Scientist: The target is an ABM domain-containing protein: MITEVVQVDIKPGQEKDFEQAVEMAQSIFKRSKGWKSLEIHRSIEKPSRYRLFIKWETLESHTVDFREGPNFTEWRALVGPYFAAPPEVEHMTAIGKF

The starting antibody Fv is: VH: QVQLQESGPGLVKPSETLSLTCTVSGFTDKLYVDHWVRQAPGKGLEWLGVIFGSGLTKYNTPFTSRLTISVDTSKNQFSLKLSSVTAADTAVYYCARPGDKWSYHWGQGTLVTVSS VL: EIVLTQSPDFQSVTPKEKVTITCRASQSVEDFLHWYQQKPDQSPKLLIKHVSKLVSGIPSRFSGSGSGTDFTLTINSLEAEDAATYYCQQGEIVPFTFGQGTKLEIK

Computed backbone of the complex, before any changes:
Amino acid sequence: MITEVVQVDIKPGQEKDFEQAVEMAQSIFKRSKGWKSLEIHRSIEKPSRYRLFIKWETLESHTVDFREGPNFTEWRALVGPYFAAPPEVEHMTAIGKF
Amino acid sequence: QVQLQESGPGLVKPSETLSLTCTVSGFTDKLYVDHWVRQAPGKGLEWLGVIFGSGLTKYNTPFTSRLTISVDTSKNQFSLKLSSVTAADTAVYYCARPGDKWSYHWGQGTLVTVSS
Amino acid sequence: EIVLTQSPDFQSVTPKEKVTITCRASQSVEDFLHWYQQKPDQSPKLLIKHVSKLVSGIPSRFSGSGSGTDFTLTINSLEAEDAATYYCQQGEIVPFTFGQGTKLEIK
């Protein structure tokens, strides 16, 4: 189980449209092999900045099966118009819960 | 085996609507993605648009007012309609879709000639 | 719209030579750059996906490199059957776009 962490800045004034597009994208992720969950967080200090925390069974579930498949194309087509800048993506493993 | 076959009239009159169907065989389930690409005689490839499994469509900018891509999931068929055609729309039209993670399937293409 | 510019438009080549085709994008497409081969009266055939990933069944003399805006297709020892038109294609941003094509002919 790994966590994909995405930081994305949204075009000012398009935040609610972006949030709705992410909600509409649930079916894309539900069809994606190895997807486990998605949480979307909006920055308090920077209201146009979001972070997505996406759980995948393996790194390759995201980087190969999803990213190189048609589900990624649909996802990018749905949410990409709202991006102010390219997303920043990092993968993490949980090392503790306290 | 996944196979794609374009079909439709080979000759269309100016100002009419070009209508094509892409029939997919050998595919069973989860992906209803269909891309349309055309190639004018002696010219390069031109991407026209896509329909995704959700029904979301995206069209190339010059075609947004004239192009409709649709799907009939019960028949495994995709359709392309291009309205108000001119001689500039004469081309070989391809449908194409992703297959297994290593493959991408193209139809054989169908020539559509726009002429009186 | 992302414009892809290929170079050269045309090249007459001798078998066994190394051939290089370039593709420059008007803005970054990350690694969503793919290469197609098209022979006369045939459908396009995917050679390389995601810059450098060789499609199954494609000869190892084909390779790809680059990132962001500048990409290269290399044929390391040209064979006669490689005479074709080659296209780069970006699949990151809708509308997807193709380069104008590079035609290779045998001397």

Colleague: All the structures and changes in binding here are predictions, not measurements.

Scientist: With HC and LC for the antibody's heavy and light chains, and each chain numbered sequentially, what does HC Leu31 to Asn do?

Colleague: It is predicted to be neutral. In CDR-H1, the leucine rests against target Pro70, whereas asparagine hydrogen bonds to target Arg31 and Asn71. LC Glu30 also gains a salt bridge to target Arg76. The polar gains may just offset the lost packing. The starting design remains the parent, the best so far and the basis for the next mutant.

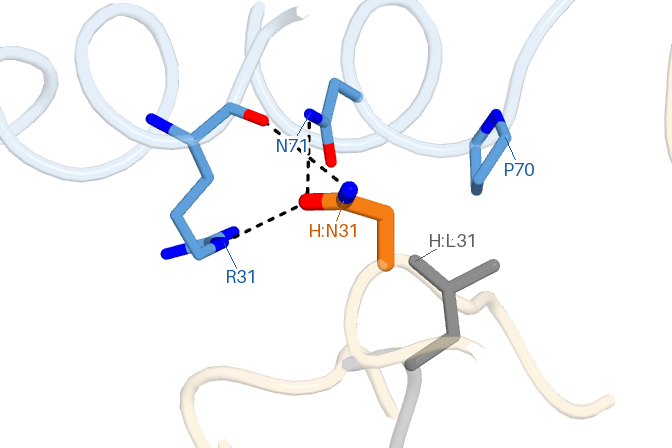
HC Leu31 to Asn, with the old side chain gray, the new one orange, and target Arg31, Pro70 and Asn71 blue. Throughout, dashed lines are the polar contacts of just the one model drawn; the text goes by what most predictions agree on, which may be fewer bonds.

Scientist: What about HC Leu56 to Phe, in CDR-H2?

Colleague: Predicted binding is reduced. Leucine lies against target Leu78, and phenylalanine reaches both that residue and target Ala77. The contacts alone don't explain the loss, though a rigid ring may fit this helix less comfortably. Leucine stays.

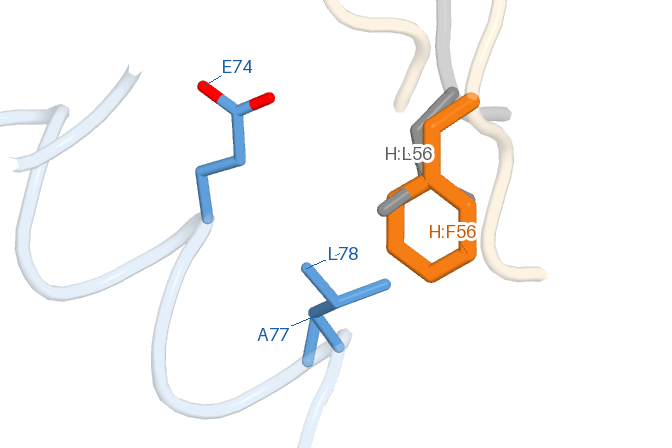
HC Leu56 to Phe beside target Glu74, Ala77 and Leu78.

Scientist: And HC Phe52 to Asn, in the same loop?

Colleague: That is a large predicted loss. The parent's ring spreads over target Thr73, Glu74 and Ala77, while the mutant cannot be placed reliably on the target. A small polar amide probably cannot cover that stretch of helix.

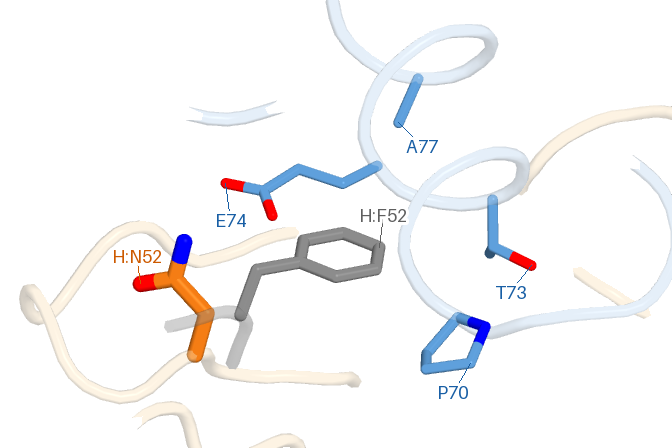
HC Phe52 to Asn, overlaid on the parent's pose, with target Pro70, Thr73, Glu74 and Ala77.

Scientist: How does HC Phe52 to Arg fare?

Colleague: It is expected to be a far weaker binder. Arginine could in principle pair with target Glu74, but no dependable arrangement of the complex emerges. Both replacements suggest that this spot favors a flat, nonpolar surface, and the parent keeps phenylalanine.

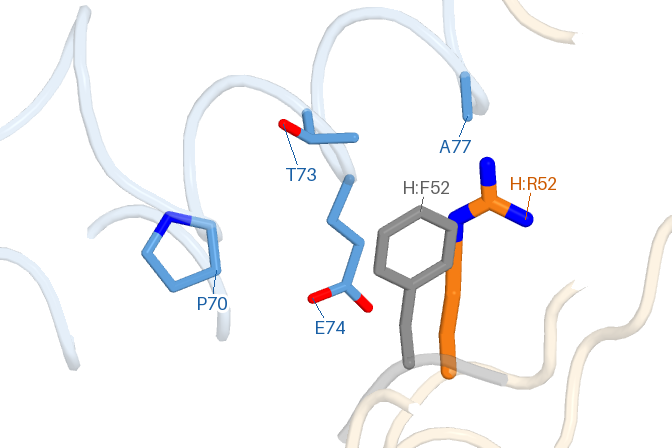
HC Phe52 to Arg, overlaid on the parent's pose, with target Pro70, Thr73, Glu74 and Ala77.

Scientist: Next door, what happens with HC Gly53 to Ala?

Colleague: Predicted binding is essentially unchanged. Glycine only grazes target Glu74, and alanine makes no consistent contact with the target. The added methyl group seems to be tolerated without contributing anything, so it is not adopted.

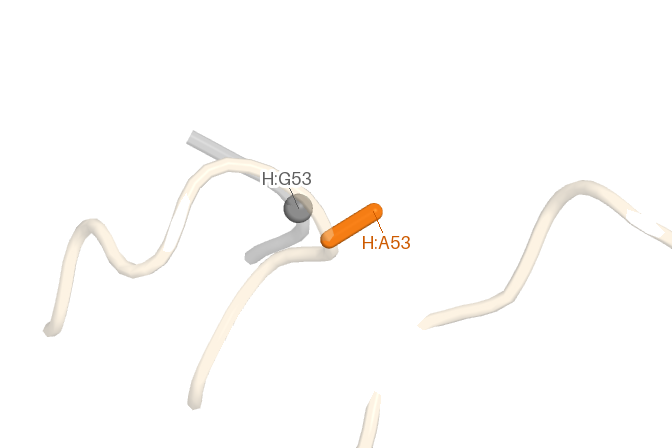
HC Gly53 to Ala, with no target residue near enough to show.

Scientist: What does LC Glu92 to Phe do in CDR-L3?

Colleague: This replacement is predicted to be neutral. Glutamate forms a salt bridge with target Arg76, and phenylalanine leans against the same arginine. Aromatic rings can sit favorably alongside arginine, so one interaction plausibly substitutes for the other. Glutamate stays.

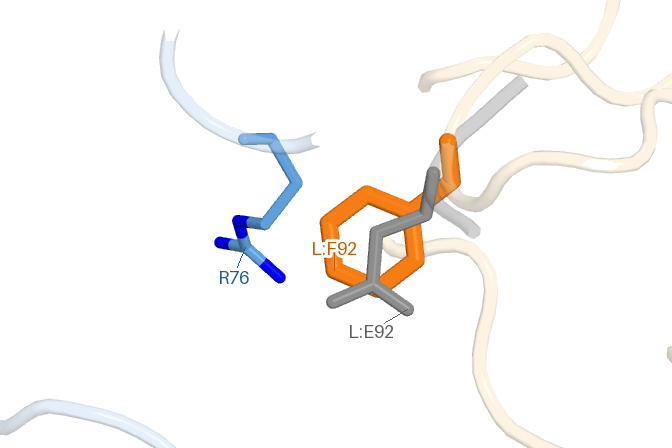
LC Glu92 to Phe beside target Arg76.

Scientist: And LC Asp31 to Tyr, in CDR-L1?

Colleague: It is predicted to be strongly deleterious. Aspartate makes a salt bridge with target Arg67, and with tyrosine the antibody's placement becomes uncertain. Losing the negative charge may be responsible, as may the added bulk.

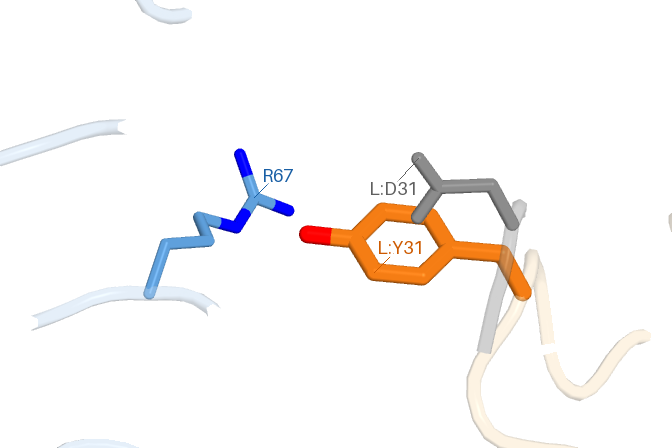
LC Asp31 to Tyr beside target Arg67.

Scientist: What about its neighbor, LC Phe32 to Asp?

Colleague: Predicted binding is greatly reduced. Phenylalanine nestles against target Arg67 and Phe72, whereas the mutant's modelled complex is too uncertain to read. Even with an arginine nearby, a short, charged side chain is probably a poor partner for the target's ring.

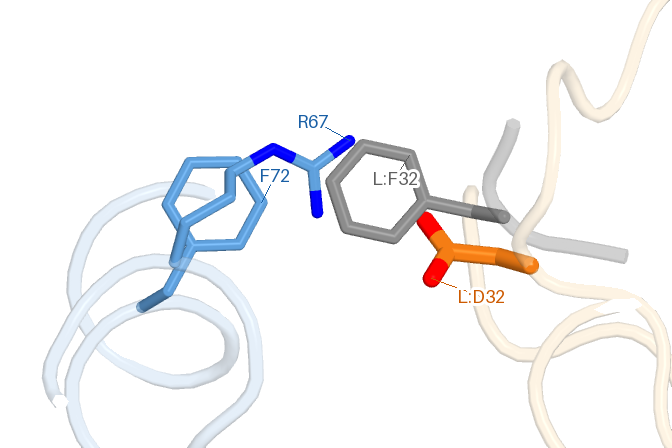
LC Phe32 to Asp with target Arg67 and Phe72.

Scientist: And LC Phe32 to Tyr?

Colleague: That is expected to hurt badly, so phenylalanine stays. Tyrosine adds only a hydroxyl to the ring that meets target Arg67 and Phe72, yet no trustworthy binding geometry results. Perhaps there is no room or hydrogen bonding partner for a hydroxyl held at the tip of a rigid ring.

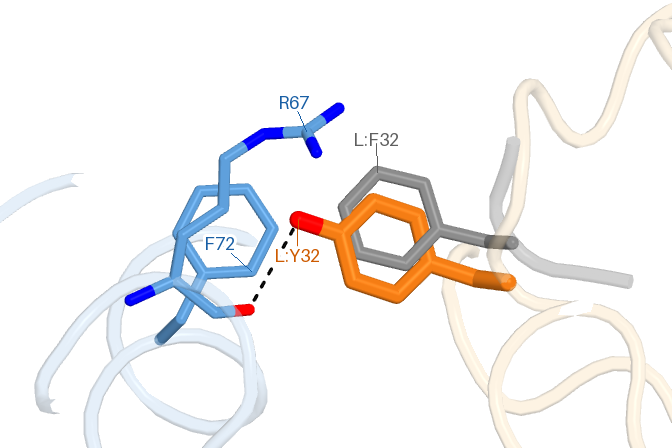
LC Phe32 to Tyr with target Arg67 and Phe72.

Scientist: Back in CDR-H2, what does HC Gly53 to Gln do?

Colleague: It is predicted to be beneficial, and this mutant becomes the parent. Like glycine, glutamine only brushes target Glu74. The differences lie elsewhere: HC Leu31 now meets target Asn71, HC Val33 meets target Pro70, and LC Glu30 forms a salt bridge with target Arg76. The longer side chain may shift how the antibody sits in a way alanine does not, but its own contacts don't explain the gain.

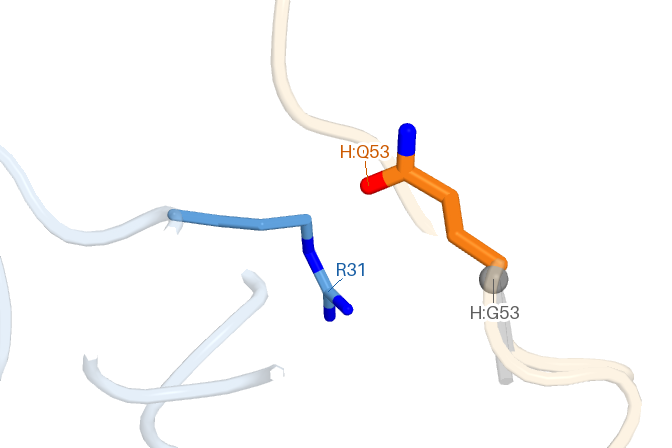
HC Gly53 to Gln near target Arg31.

Scientist: On that parent, how does HC Leu31 to Trp fare?

Colleague: There is no clear predicted gain or loss. Leucine touches target Pro70 and Asn71, while tryptophan touches target Arg31 and Pro70. LC Ile93 also comes against target Arg76 and Gly80, and LC Val94 against target Ala77. The broader contact apparently adds little, and the replacement is set aside.

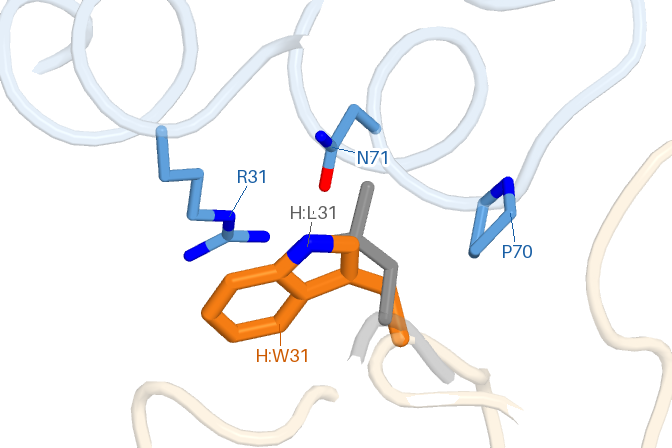
HC Leu31 to Trp with target Arg31, Pro70 and Asn71.

Scientist: What happens with HC Ser54 to Lys, in CDR-H2?

Colleague: The mutant is expected to be a much weaker binder. Serine hydrogen bonds to target Glu74, and with lysine there is no convincing fit to the target. Although the charges are complementary, the site probably needs a small side chain that bonds at close range. Serine stays.

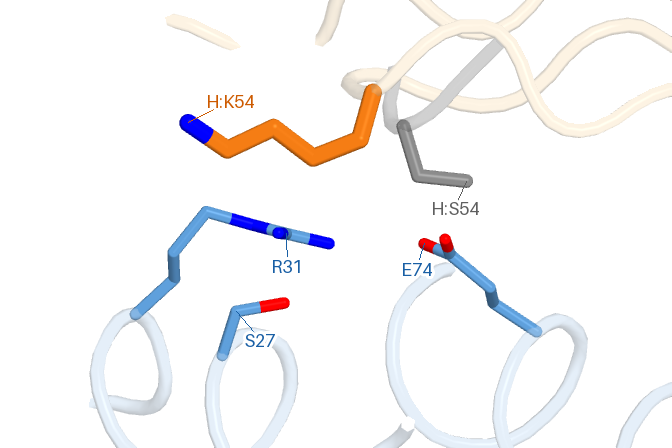
HC Ser54 to Lys with target Ser27, Arg31 and Glu74.

Scientist: And HC Leu31 to Ile?

Colleague: Predicted binding is about the same, and the parent stands. Isoleucine keeps leucine's contacts with target Pro70 and Asn71 and also reaches target Arg31. Together with tryptophan, this suggests that reshaping the hydrophobic side chain here matters little.

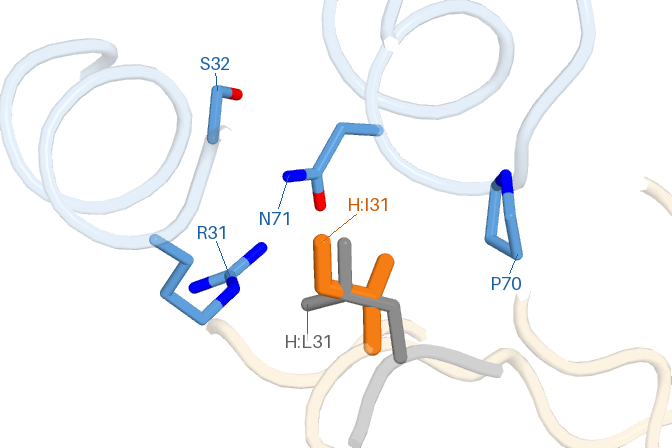
HC Leu31 to Ile with target Arg31, Ser32, Pro70 and Asn71.

Scientist: What about HC Asp29 to Glu, also in CDR-H1?

Colleague: It is expected neither to help nor to hurt. Neither acidic residue engages the target consistently. Elsewhere, HC Lys101 and HC Trp102 gain main-chain hydrogen bonds to the backbone of target Glu68, and LC Val94 meets target Ala77. These bring no evident advantage, so aspartate stays.

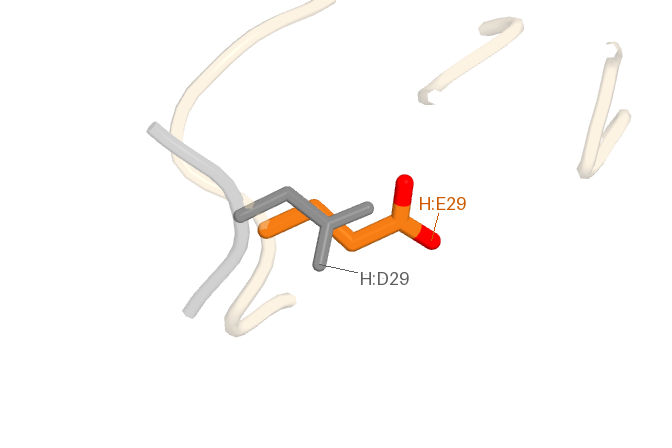
HC Asp29 to Glu, with no target residue near enough to show.

Scientist: Further along that loop, what does HC Val33 to Asn do?

Colleague: Predicted binding is improved, making this the new parent. Valine simply rests on target Pro70. Asparagine keeps that contact and adds a hydrogen bond to the proline's backbone, whose carbonyl can accept one from an amide. That bond plausibly accounts for the gain, which comes even though LC Glu30 loses its salt bridge to target Arg76.

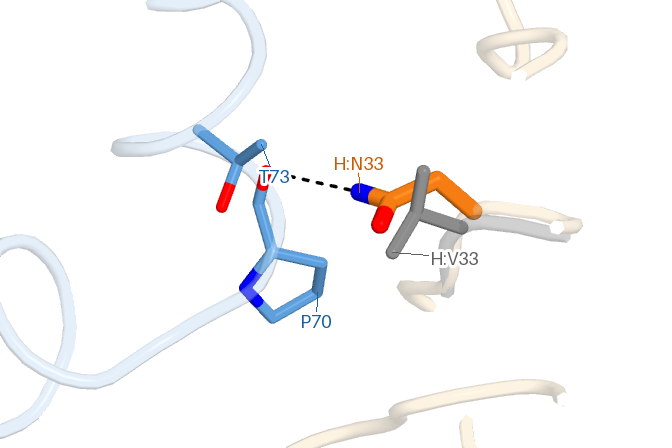
HC Val33 to Asn with target Pro70 and Thr73.

Scientist: How does HC Leu31 to Asn fare on this parent?

Colleague: Here it is expected to help, and it is carried forward. Leucine now lies against target Arg31, Pro70 and Asn71. Asparagine stays against the proline and the target's Asn71, and hydrogen bonds to the latter. Meanwhile, HC Lys30 and HC Gln53 settle against target Arg31, with the glutamine hydrogen bonding to it.

The same replacement is predicted to be neutral in the starting design, so its value appears to depend on HC Gln53, HC Asn33 or both. One possibility is that removing leucine frees the target's arginine to meet the glutamine.

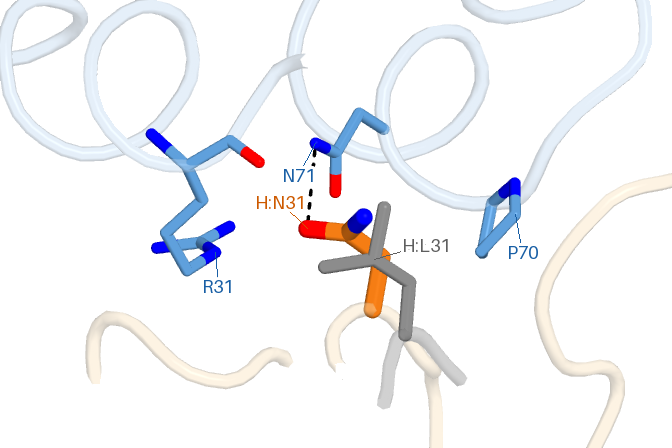
HC Leu31 to Asn among target Arg31, Pro70 and Asn71.

Scientist: And LC Phe32 to Gln?

Colleague: It is predicted to be neutral, so the parent keeps phenylalanine. Where the ring lies against target Arg67 and Phe72, glutamine retains the Phe72 contact and hydrogen bonds to the arginine's backbone. LC Glu92 gains a salt bridge to target Arg67 and touches target Phe72, while LC Glu30 loses its bridge to that arginine. A ring is thus not essential. Being uncharged and flexible, glutamine may adapt where aspartate and tyrosine cannot.

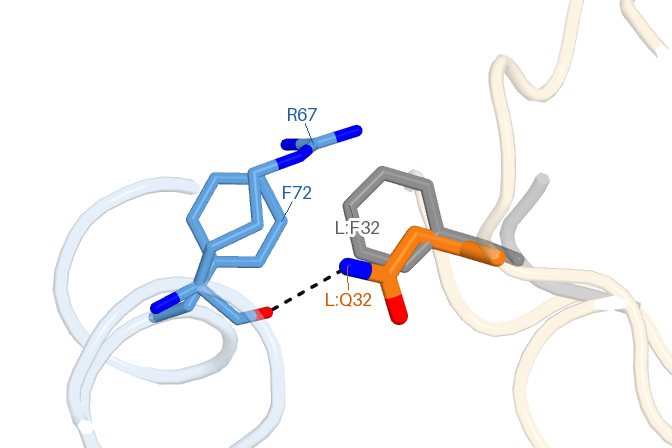
LC Phe32 to Gln with target Arg67 and Phe72.

Scientist: Which design ranks highest overall?

Colleague: The one combining HC Gly53 to Gln, HC Val33 to Asn and HC Leu31 to Asn. It is expected to be a far stronger binder than the starting design, and its interface is predicted with confidence. Its sequence is: VH: QVQLQESGPGLVKPSETLSLTCTVSGFTDKNYNDHWVRQAPGKGLEWLGVIFQSGLTKYNTPFTSRLTISVDTSKNQFSLKLSSVTAADTAVYYCARPGDKWSYHWGQGTLVTVSS VL: EIVLTQSPDFQSVTPKEKVTITCRASQSVEDFLHWYQQKPDQSPKLLIKHVSKLVSGIPSRFSGSGSGTDFTLTINSLEAEDAATYYCQQGEIVPFTFGQGTKLEIK

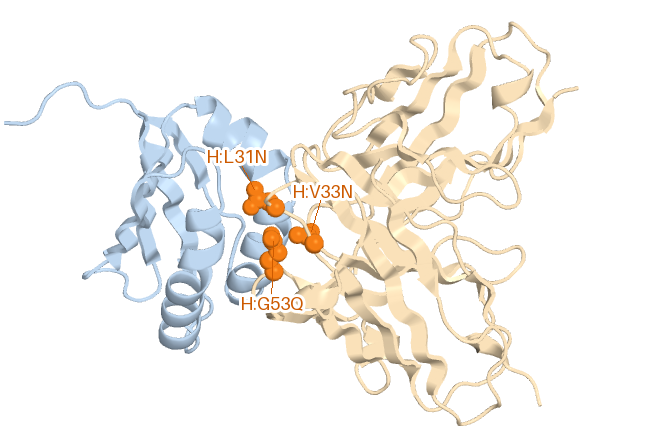
The whole final complex, with the target pale blue, the antibody pale orange, and side chains that differ from the start as orange spheres.

Scientist: What does this target want from a binder?

Colleague: Along target Thr73 to Leu78, the predictions favor a closely fitted surface: a nonpolar ring at HC Phe52, a small hydrogen bond donor at HC Ser54 for target Glu74, and leucine over phenylalanine at HC position 56. HC Lys58, LC Val94 and LC Phe96 also touch this stretch, though no mutant tests them.

Around target Arg67 and Phe72, they favor the negative charge of LC Asp31, with phenylalanine or glutamine at LC position 32. Target Arg76 accepts either glutamate or phenylalanine at LC position 92. The modelled pairings of LC Glu30 with target Arg67, and of LC His50, LC Lys53 and HC Trp102 with target Glu68, are not probed directly.

Near target Arg31, Pro70 and Asn71, the predictions favor hydrogen bonding amides together at HC Asn31, HC Asn33 and HC Gln53. They argue against asparagine or arginine at HC position 52, lysine at HC position 54, tyrosine at LC position 31, and aspartate or tyrosine at LC position 32. Extra bulk or a complementary charge is not enough for a predicted gain. The favored design preserves the existing packing and adds well-placed hydrogen bonds beside it.